# Refining a helical minibinder against a YdhG-like protein

The starting design is a 92-residue minibinder that lays two helices against a YdhG-like domain-containing protein from Neolewinella.

Target: MEEIDSLYDNLPEEERIISTILRELIRETIPDCREKISWGAPFYYGRKSICFVWPASIPWGKLTSGVALGFTRGRELDHEGFLQFGDRKIIGRHIFISPEEIDVEQIVRLLQSASALDKK

Starting design: MRRREEEEESARDEERLKRARRLYRFLRRLLHRYLRELRERRKRNRHGNSKHSRRYRRRIRRRVRDLMHLLRYAEQFLKRRERRRRRRAAAQ

Predicted complex (target, then binder):
């Protein structure tokens, strides 16, 4: 909790705003998830890891700007082309450059699907 | 041809407007939650002023400032789109 708050305090404003919105969407949609820093970025766990938030300022995220919302079992989700996979087999992500790109309904649906997938 | 392109543009504009409205509503809900949190923390801490309590309140105030900035931008975006829709309706 306090680790993630400190992490966000040190982000550039643009990354902090997007990350905060995504964090609150995740916590509201999957209230039972556990929030933990893994590999330097916030990860969200049920039985296993469900999703993560990766601002560009945190190293090793392979993004130069914005904030990624990632799903560790992204290939198994019905994401309708929203997620990009690159060289990864099942981890998919979407990079937001600005808060206006956030479609709340779409993100909530995807989070609900990921949570359901984790409980199977 | 011109009518089809206008209809396609209007549909995309409507989708953007719906997305913006959903985000606006979420941000307002979040703002109210943070403001409520600040009020409740003040009540519990009226006899204490611990370092943890002050740091926590500063963080929530920062989030409130971030949200208020974004909400003002979103309000202006929505107002511009509303004026544009009225102009289109009046021009028919």
């Amino acid at each position: 909790m306090e680790e993630i708050d400190s992490l966000y305090d040190n982000l550039p404003e643009e990354e902090r705003i997007i990350s905060t919105i995504l964090r609150e969407l995740i916590r509201e949609t999957i209230p039972d998830c556990r929030e933990k820093i893994s590999w330097g970025a916030p990860f969200y766990y049920g039985r296993k890891s469900i999703c993560f938030v990766w601002p560009a300022s945190i190293p090793w995220g392979k993004l130069t700007s914005g904030v990624a919302l990632g799903f560790t079992r992204g290939r198994e989700l019905d994401h309708e082309g929203f997620l990009q996979f690159g060289d990864r087999k099942i981890i998919g992500r979407h990079i937001f450059i600005s808060p206006e790109e956030i479609d709340v309904e779409q993100i909530v649906r995807l989070l609900q699907s990921a949570s359901a997938l984790d409980k199977k | 041809m011109r009518r089809r392109e206008e209809e396609e543009e209007s549909a995309r504009d409507e989708e953007r407007l719906k997305r913006a409205r959903r985000l606006y509503r979420f941000l307002r809900r979040l703002l109210h939650r943070y403001l409520r949190e600040l009020r409740e923390r003040r009540k519990r801490n009226r006899h204490g002023n611990s370092k943890h309590s002050r740091r926590y309140r500063r963080r929530i105030r920062r989030r409130v400032r971030d949200l208020m900035h974004l909400l003002r931008y979103a309000e202006q975006f929505l107002k511009r789109r509303e004026r544009r829709r009225r102009r289109r309706a009046a021009a028919q």

The binder's first helix sets L23, F26 and L27 against a hydrophobic patch formed by target I21, L25 and V104, while nearby arginines pair with acidic side chains. Its second helix reaches target E2, D5, D9 and R16. All structures and binding outcomes here come from computational prediction rather than experiment. Each round modifies the parent, meaning the best design so far.

## Round 1

The substitutions are R to N at position 19 and R to Y at position 59. R19 rests against target I102 and D103, while R59 forms salt bridges with target E2 and D9. Predicted binding strength seems level with the parent's, and the parent stays. In a shifted pose, N19 hydrogen-bonds to the backbone of target E100 and Y59 meets target R27. New contacts may offset the lost bridges.

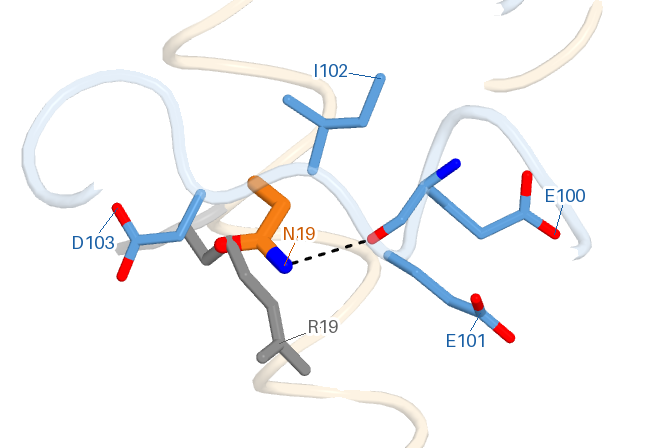
R to N at position 19 near target E100, I102 and D103, with the old side chain gray, the new one orange and target residues blue. Only one of the repeated predictions is pictured each time, with dashes for its possible hydrogen bonds; only those that persist from model to model count as bonds in the text.

## Round 2

This round combines R to K at position 19 with L to P at position 23. R19 touches target I102 and D103, and L23 touches target V104. Against the parent, the prediction is far worse, and the pair is dropped. No reliable binding arrangement emerges. Proline is the likelier cause, since it disrupts a helix's backbone hydrogen bonds.

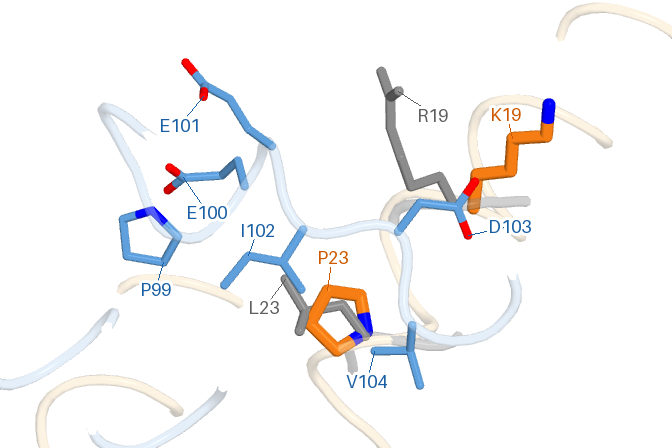
The substitutions at positions 19 and 23 beside target residues P99 through V104.

## Round 3

The substitutions are F to L at position 26 and L to Y at position 27. F26 spans target I21, E24, L25 and V104, while L27 touches target I21. For predicted binding, the pair is strongly detrimental and is discarded. The binder's placement becomes uncertain. Shrinking one side chain and enlarging its neighbor may spoil the hydrophobic fit.

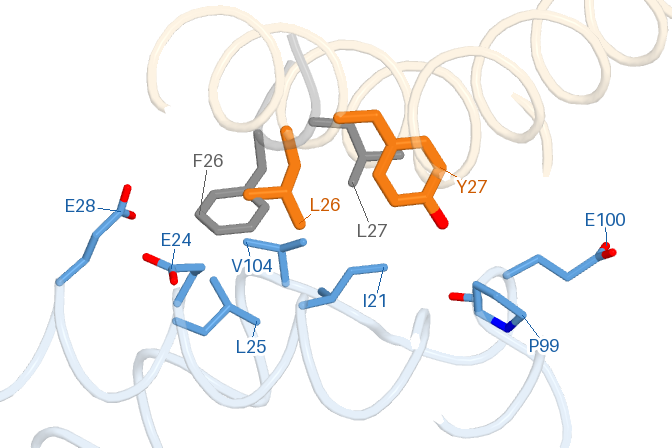
The substitutions at positions 26 and 27 near target I21, E24, L25 and V104.

## Round 4

Here the changes are D to S at position 66 and L to A at position 70. D66 bridges to target R16 but lies near the like-charged target E13, and L70 touches target P99. The variant's predicted affinity is higher, and it becomes the parent. The binder shifts, with S66 grazing target T20 and both A70 and L23 gaining contact with target I21. Smaller side chains and relief of repulsion may let the helices settle better, though neither substitution is tested alone.

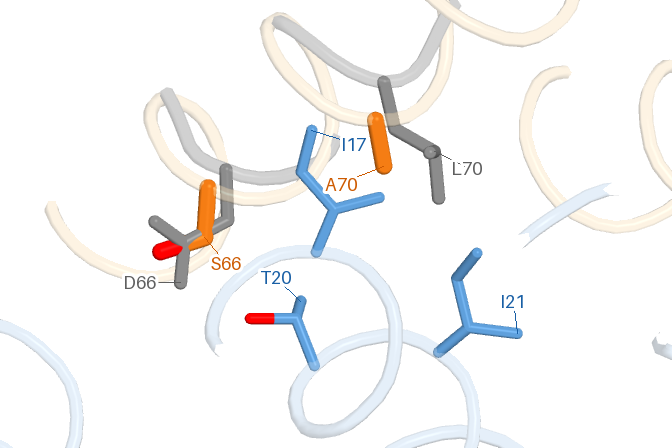
The substitutions at positions 66 and 70 near target I17, T20 and I21, with the earlier binder superimposed on the variant's pose.

## Round 5

The substitutions are L to F at position 23 and A to L at position 70. Both existing residues touch target I21, and L23 also meets target V104. Modelled binding seems far weaker than the parent's, so neither is kept. The pose moves: F23 trades target V104 for P99, and L70 returns to target P99. The added bulk probably hinders a close fit.

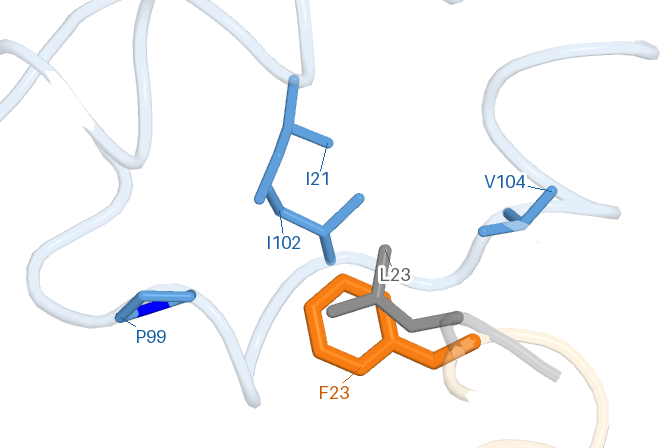
L to F at position 23 among target I21, P99, I102 and V104.

## Round 6

The single substitution is R to Q at position 63, where the arginine lies near the positively charged target R23 and R27. The prediction comes out worse, and R63 stays. Q63 only brushes target E24 and R27. Removing a repulsion would be expected to help, so the contacts do not explain this result.

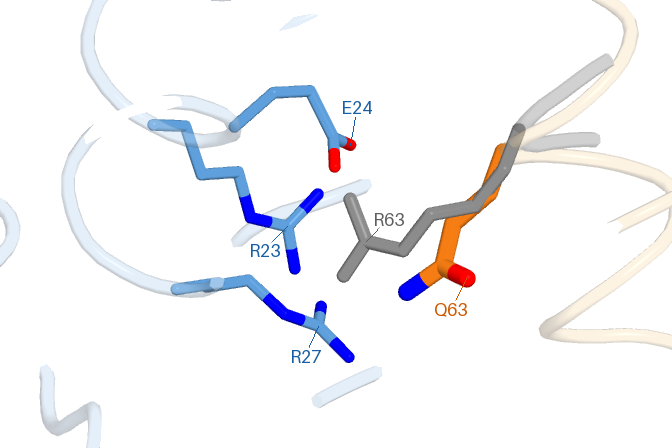
R to Q at position 63 near target R23, E24 and R27.

## Round 7

This round pairs F to Q at position 26 with R to F at position 63. F26 now covers target E24, L25, E28 and V104, and R63 neighbors target R23 and R27. The pair is predicted to harm binding greatly and is set aside. No dependable pose is found. A polar amide probably suits the hydrophobic patch poorly, and losing R63 may add to the cost.

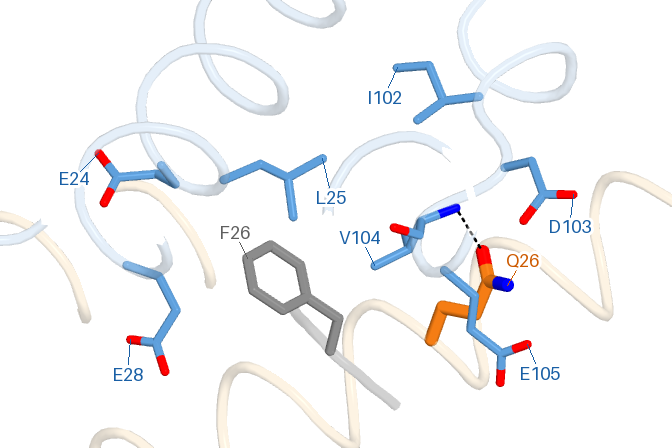
F to Q at position 26 near target E24, L25, E28 and V104.

## Round 8

The substitutions are F to M at position 26 and A to S at position 70. F26 lies across target E24, L25, E28 and V104, and A70 touches target I21. Computed affinity is far lower, so the parent stands. M26 retains only target L25, while S70 skims target I17 and T20. Although S66 gains a hydrogen bond to target T20, it apparently cannot replace the lost nonpolar contact.

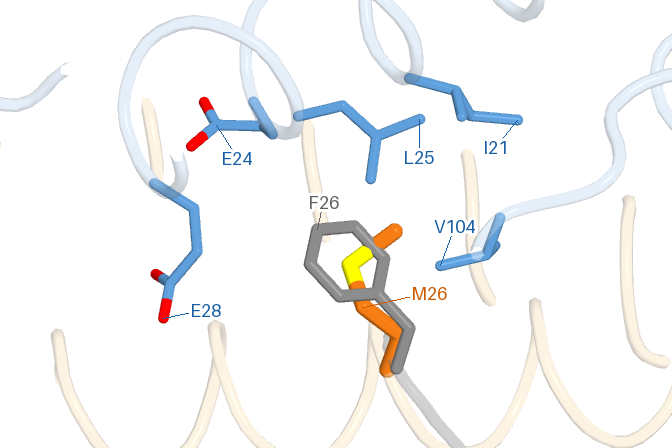
F to M at position 26 near target I21, E24, L25, E28 and V104.

## Round 9

The changes are R to Y at position 19 and R to K at position 62. R19 hydrogen-bonds to the target E100 backbone and touches target D103, while R62 bridges to target D5 and D9. Predicted binding strength seems about level, and the parent remains. Y19 still touches target D103, K62 keeps the bridge to target D9, and binder R80 and R81 gain bridges to target E100. Lysine's retained charge may suffice here.

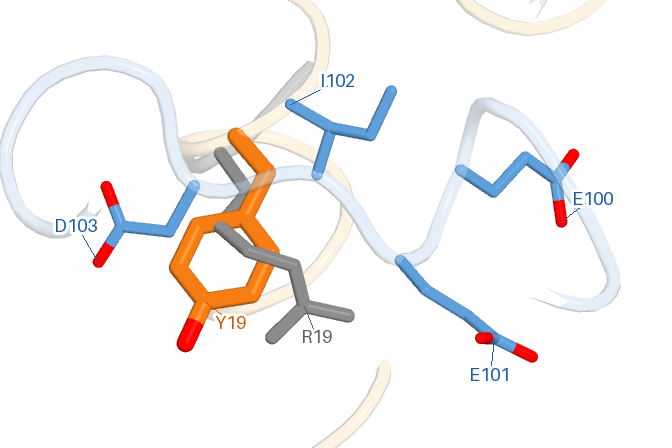
R to Y at position 19 beside target E100 through D103.

## Round 10

The substitution is L to R at position 30, where leucine rests against target E24 and E28. Compared with the parent, the prediction is better, and this variant becomes the parent. R30 forms salt bridges with both glutamates. Arginine likely suits this acidic spot because its long chain preserves packing while its tip supplies the opposite charge.

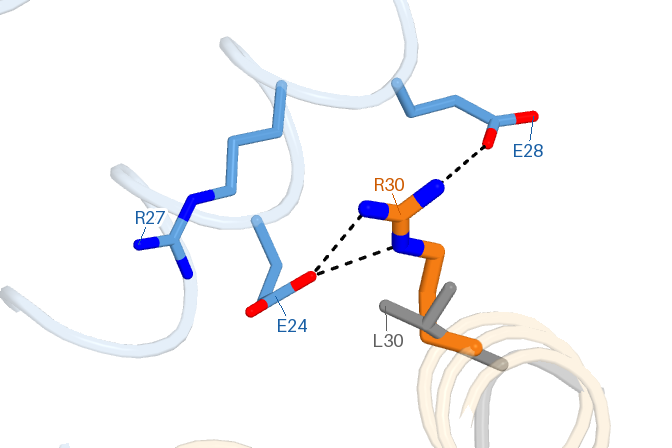
L to R at position 30 near target E24, R27 and E28.

## Round 11

The substitution is F to R at position 77, where the ring lies against target E100. For predicted binding it is neutral, and F77 stays. R77 keeps the contact and adds a salt bridge to the same glutamate. This bridge may be worth little because water competes for charges at an interface's edge.

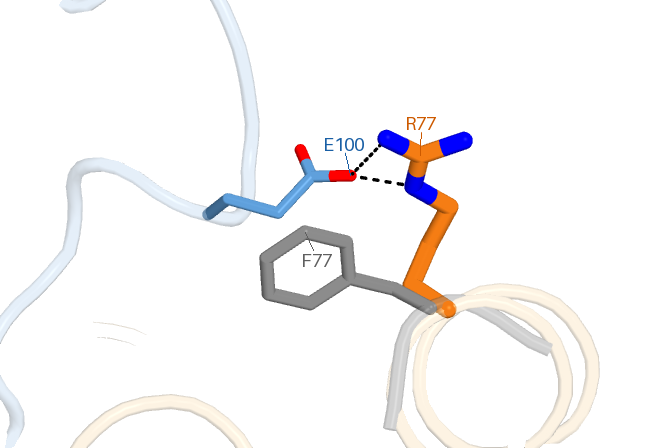
F to R at position 77 beside target E100.

## Round 12

This round combines L to F at position 23 with F to Y at position 26. L23 touches target I21 and V104, and F26 covers target E24, L25, E28 and V104. Expected affinity is far lower, and both are dropped. The model cannot place the binder with confidence. F23 also appears in round 5, suggesting crowding, although the tyrosine hydroxyl could contribute.

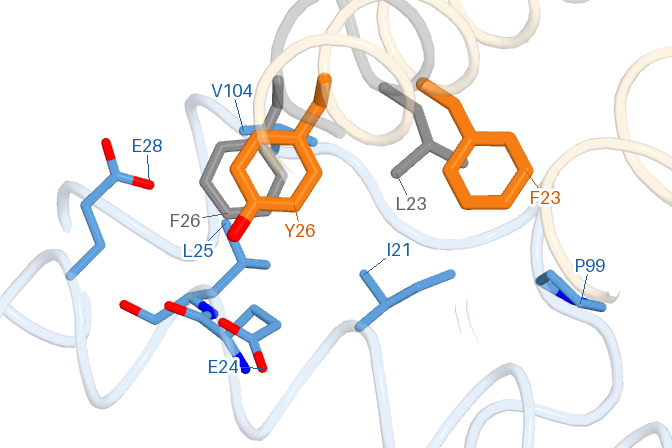
The substitutions at positions 23 and 26 near target I21, E24, L25 and V104.

## Round 13

The substitutions are R to A at position 19 and L to K at position 67. R19 contacts target E100 and D103, and L67 touches target E24. Modelled binding seems about as strong as before, so the parent is kept. A19 makes no lasting contact, while K67 bridges to target E24 and binder Y34 loses its hold on that residue. Together with rounds 1 and 9, this suggests that position 19 is permissive.

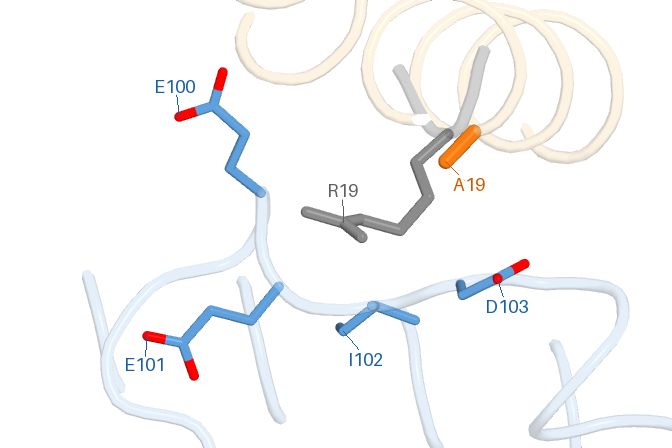
R to A at position 19 beside target E100 through D103.

## Round 14

The changes are Y to W at position 34 and F to R at position 77. Y34 lies against target E24 and hydrogen-bonds to it, while F77 touches target E100. The prediction is roughly equivalent, leaving the parent in place. W34 keeps the hydrogen bond, and R77 again bridges to target E100. Either aromatic donor appears adequate at position 34.

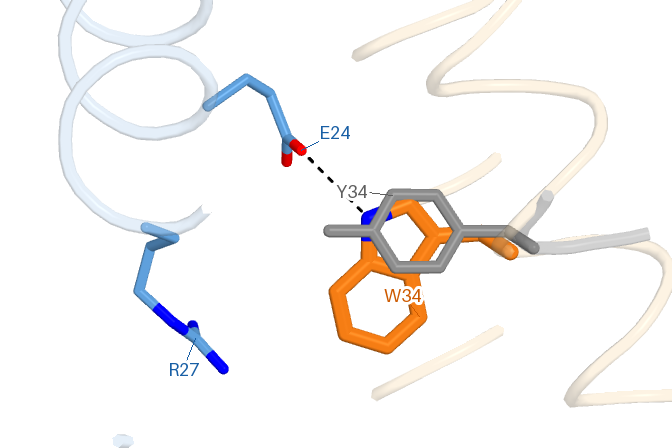
Y to W at position 34 near target E24 and R27.

## Round 15

This round pairs E to I at position 15 with F to R at position 77. E15 sits near the like-charged target D103, and F77 touches target E100. The effect on predicted binding is neutral, and neither is adopted. I15 has no persistent target contact, and R77 forms its usual bridge. The repulsion from E15 is probably minor.

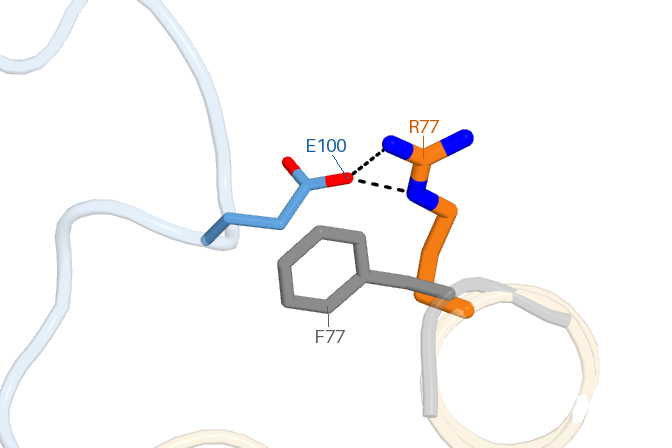
F to R at position 77 next to target E100.

## Round 16

The substitution is Y to V at position 73, where tyrosine touches target I17 and P99. Computed affinity is about the same, and Y73 stays. V73 reaches only target I17, suggesting that the proline contact adds little.

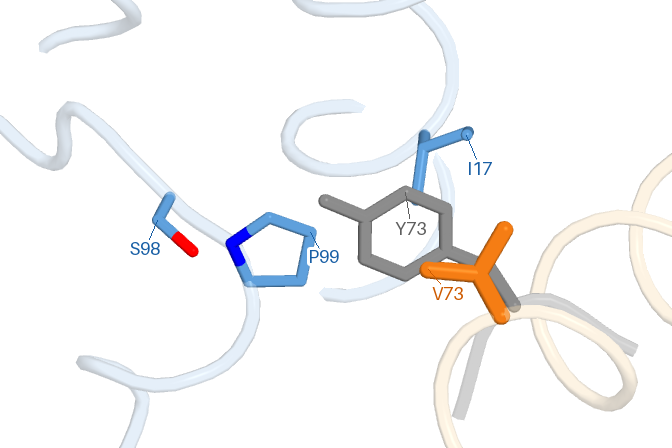
Y to V at position 73 near target I17, S98 and P99.

## What the target wants from a binder

The best design comes from round 10 and carries R30, S66 and A70. It is predicted to bind far better than the starting design, with a confidently modelled interface.

Final design: MRRREEEEESARDEERLKRARRLYRFLRRRLHRYLRELRERRKRNRHGNSKHSRRYRRRIRRRVRSLMHALRYAEQFLKRRERRRRRRAAAQ

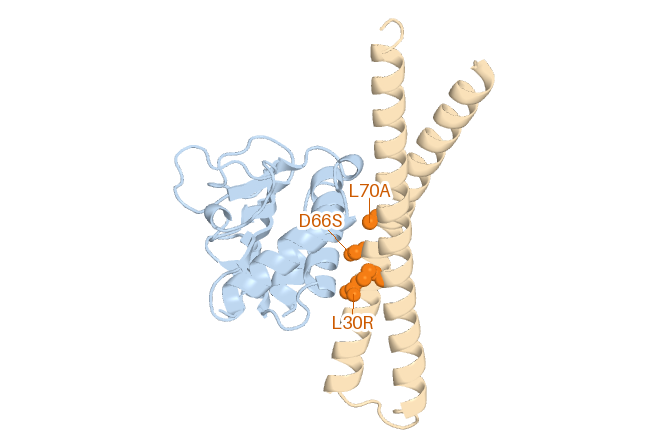
The final complex, with the target pale blue, the binder pale orange and side chains that differ from the start as orange spheres.

The predictions favor a hydrophobic center of binder L23, F26 and L27 over target I21, L25 and V104. Every variant altering these positions fares far worse, although each carries two substitutions, so individual blame is uncertain. They also favor the small S66 and A70 together on the second helix.

Beside that center, the predictions favor arginine at position 30, facing target E24 and E28, and retaining R63 despite its like-charged neighbors. Binder positions 15, 19, 34, 62, 67, 73 and 77 tolerate the alternatives tried, and a salt bridge from position 77 brings no predicted gain. The changes to avoid are proline within the first helix, added bulk at positions 23 and 70, and replacement of F26.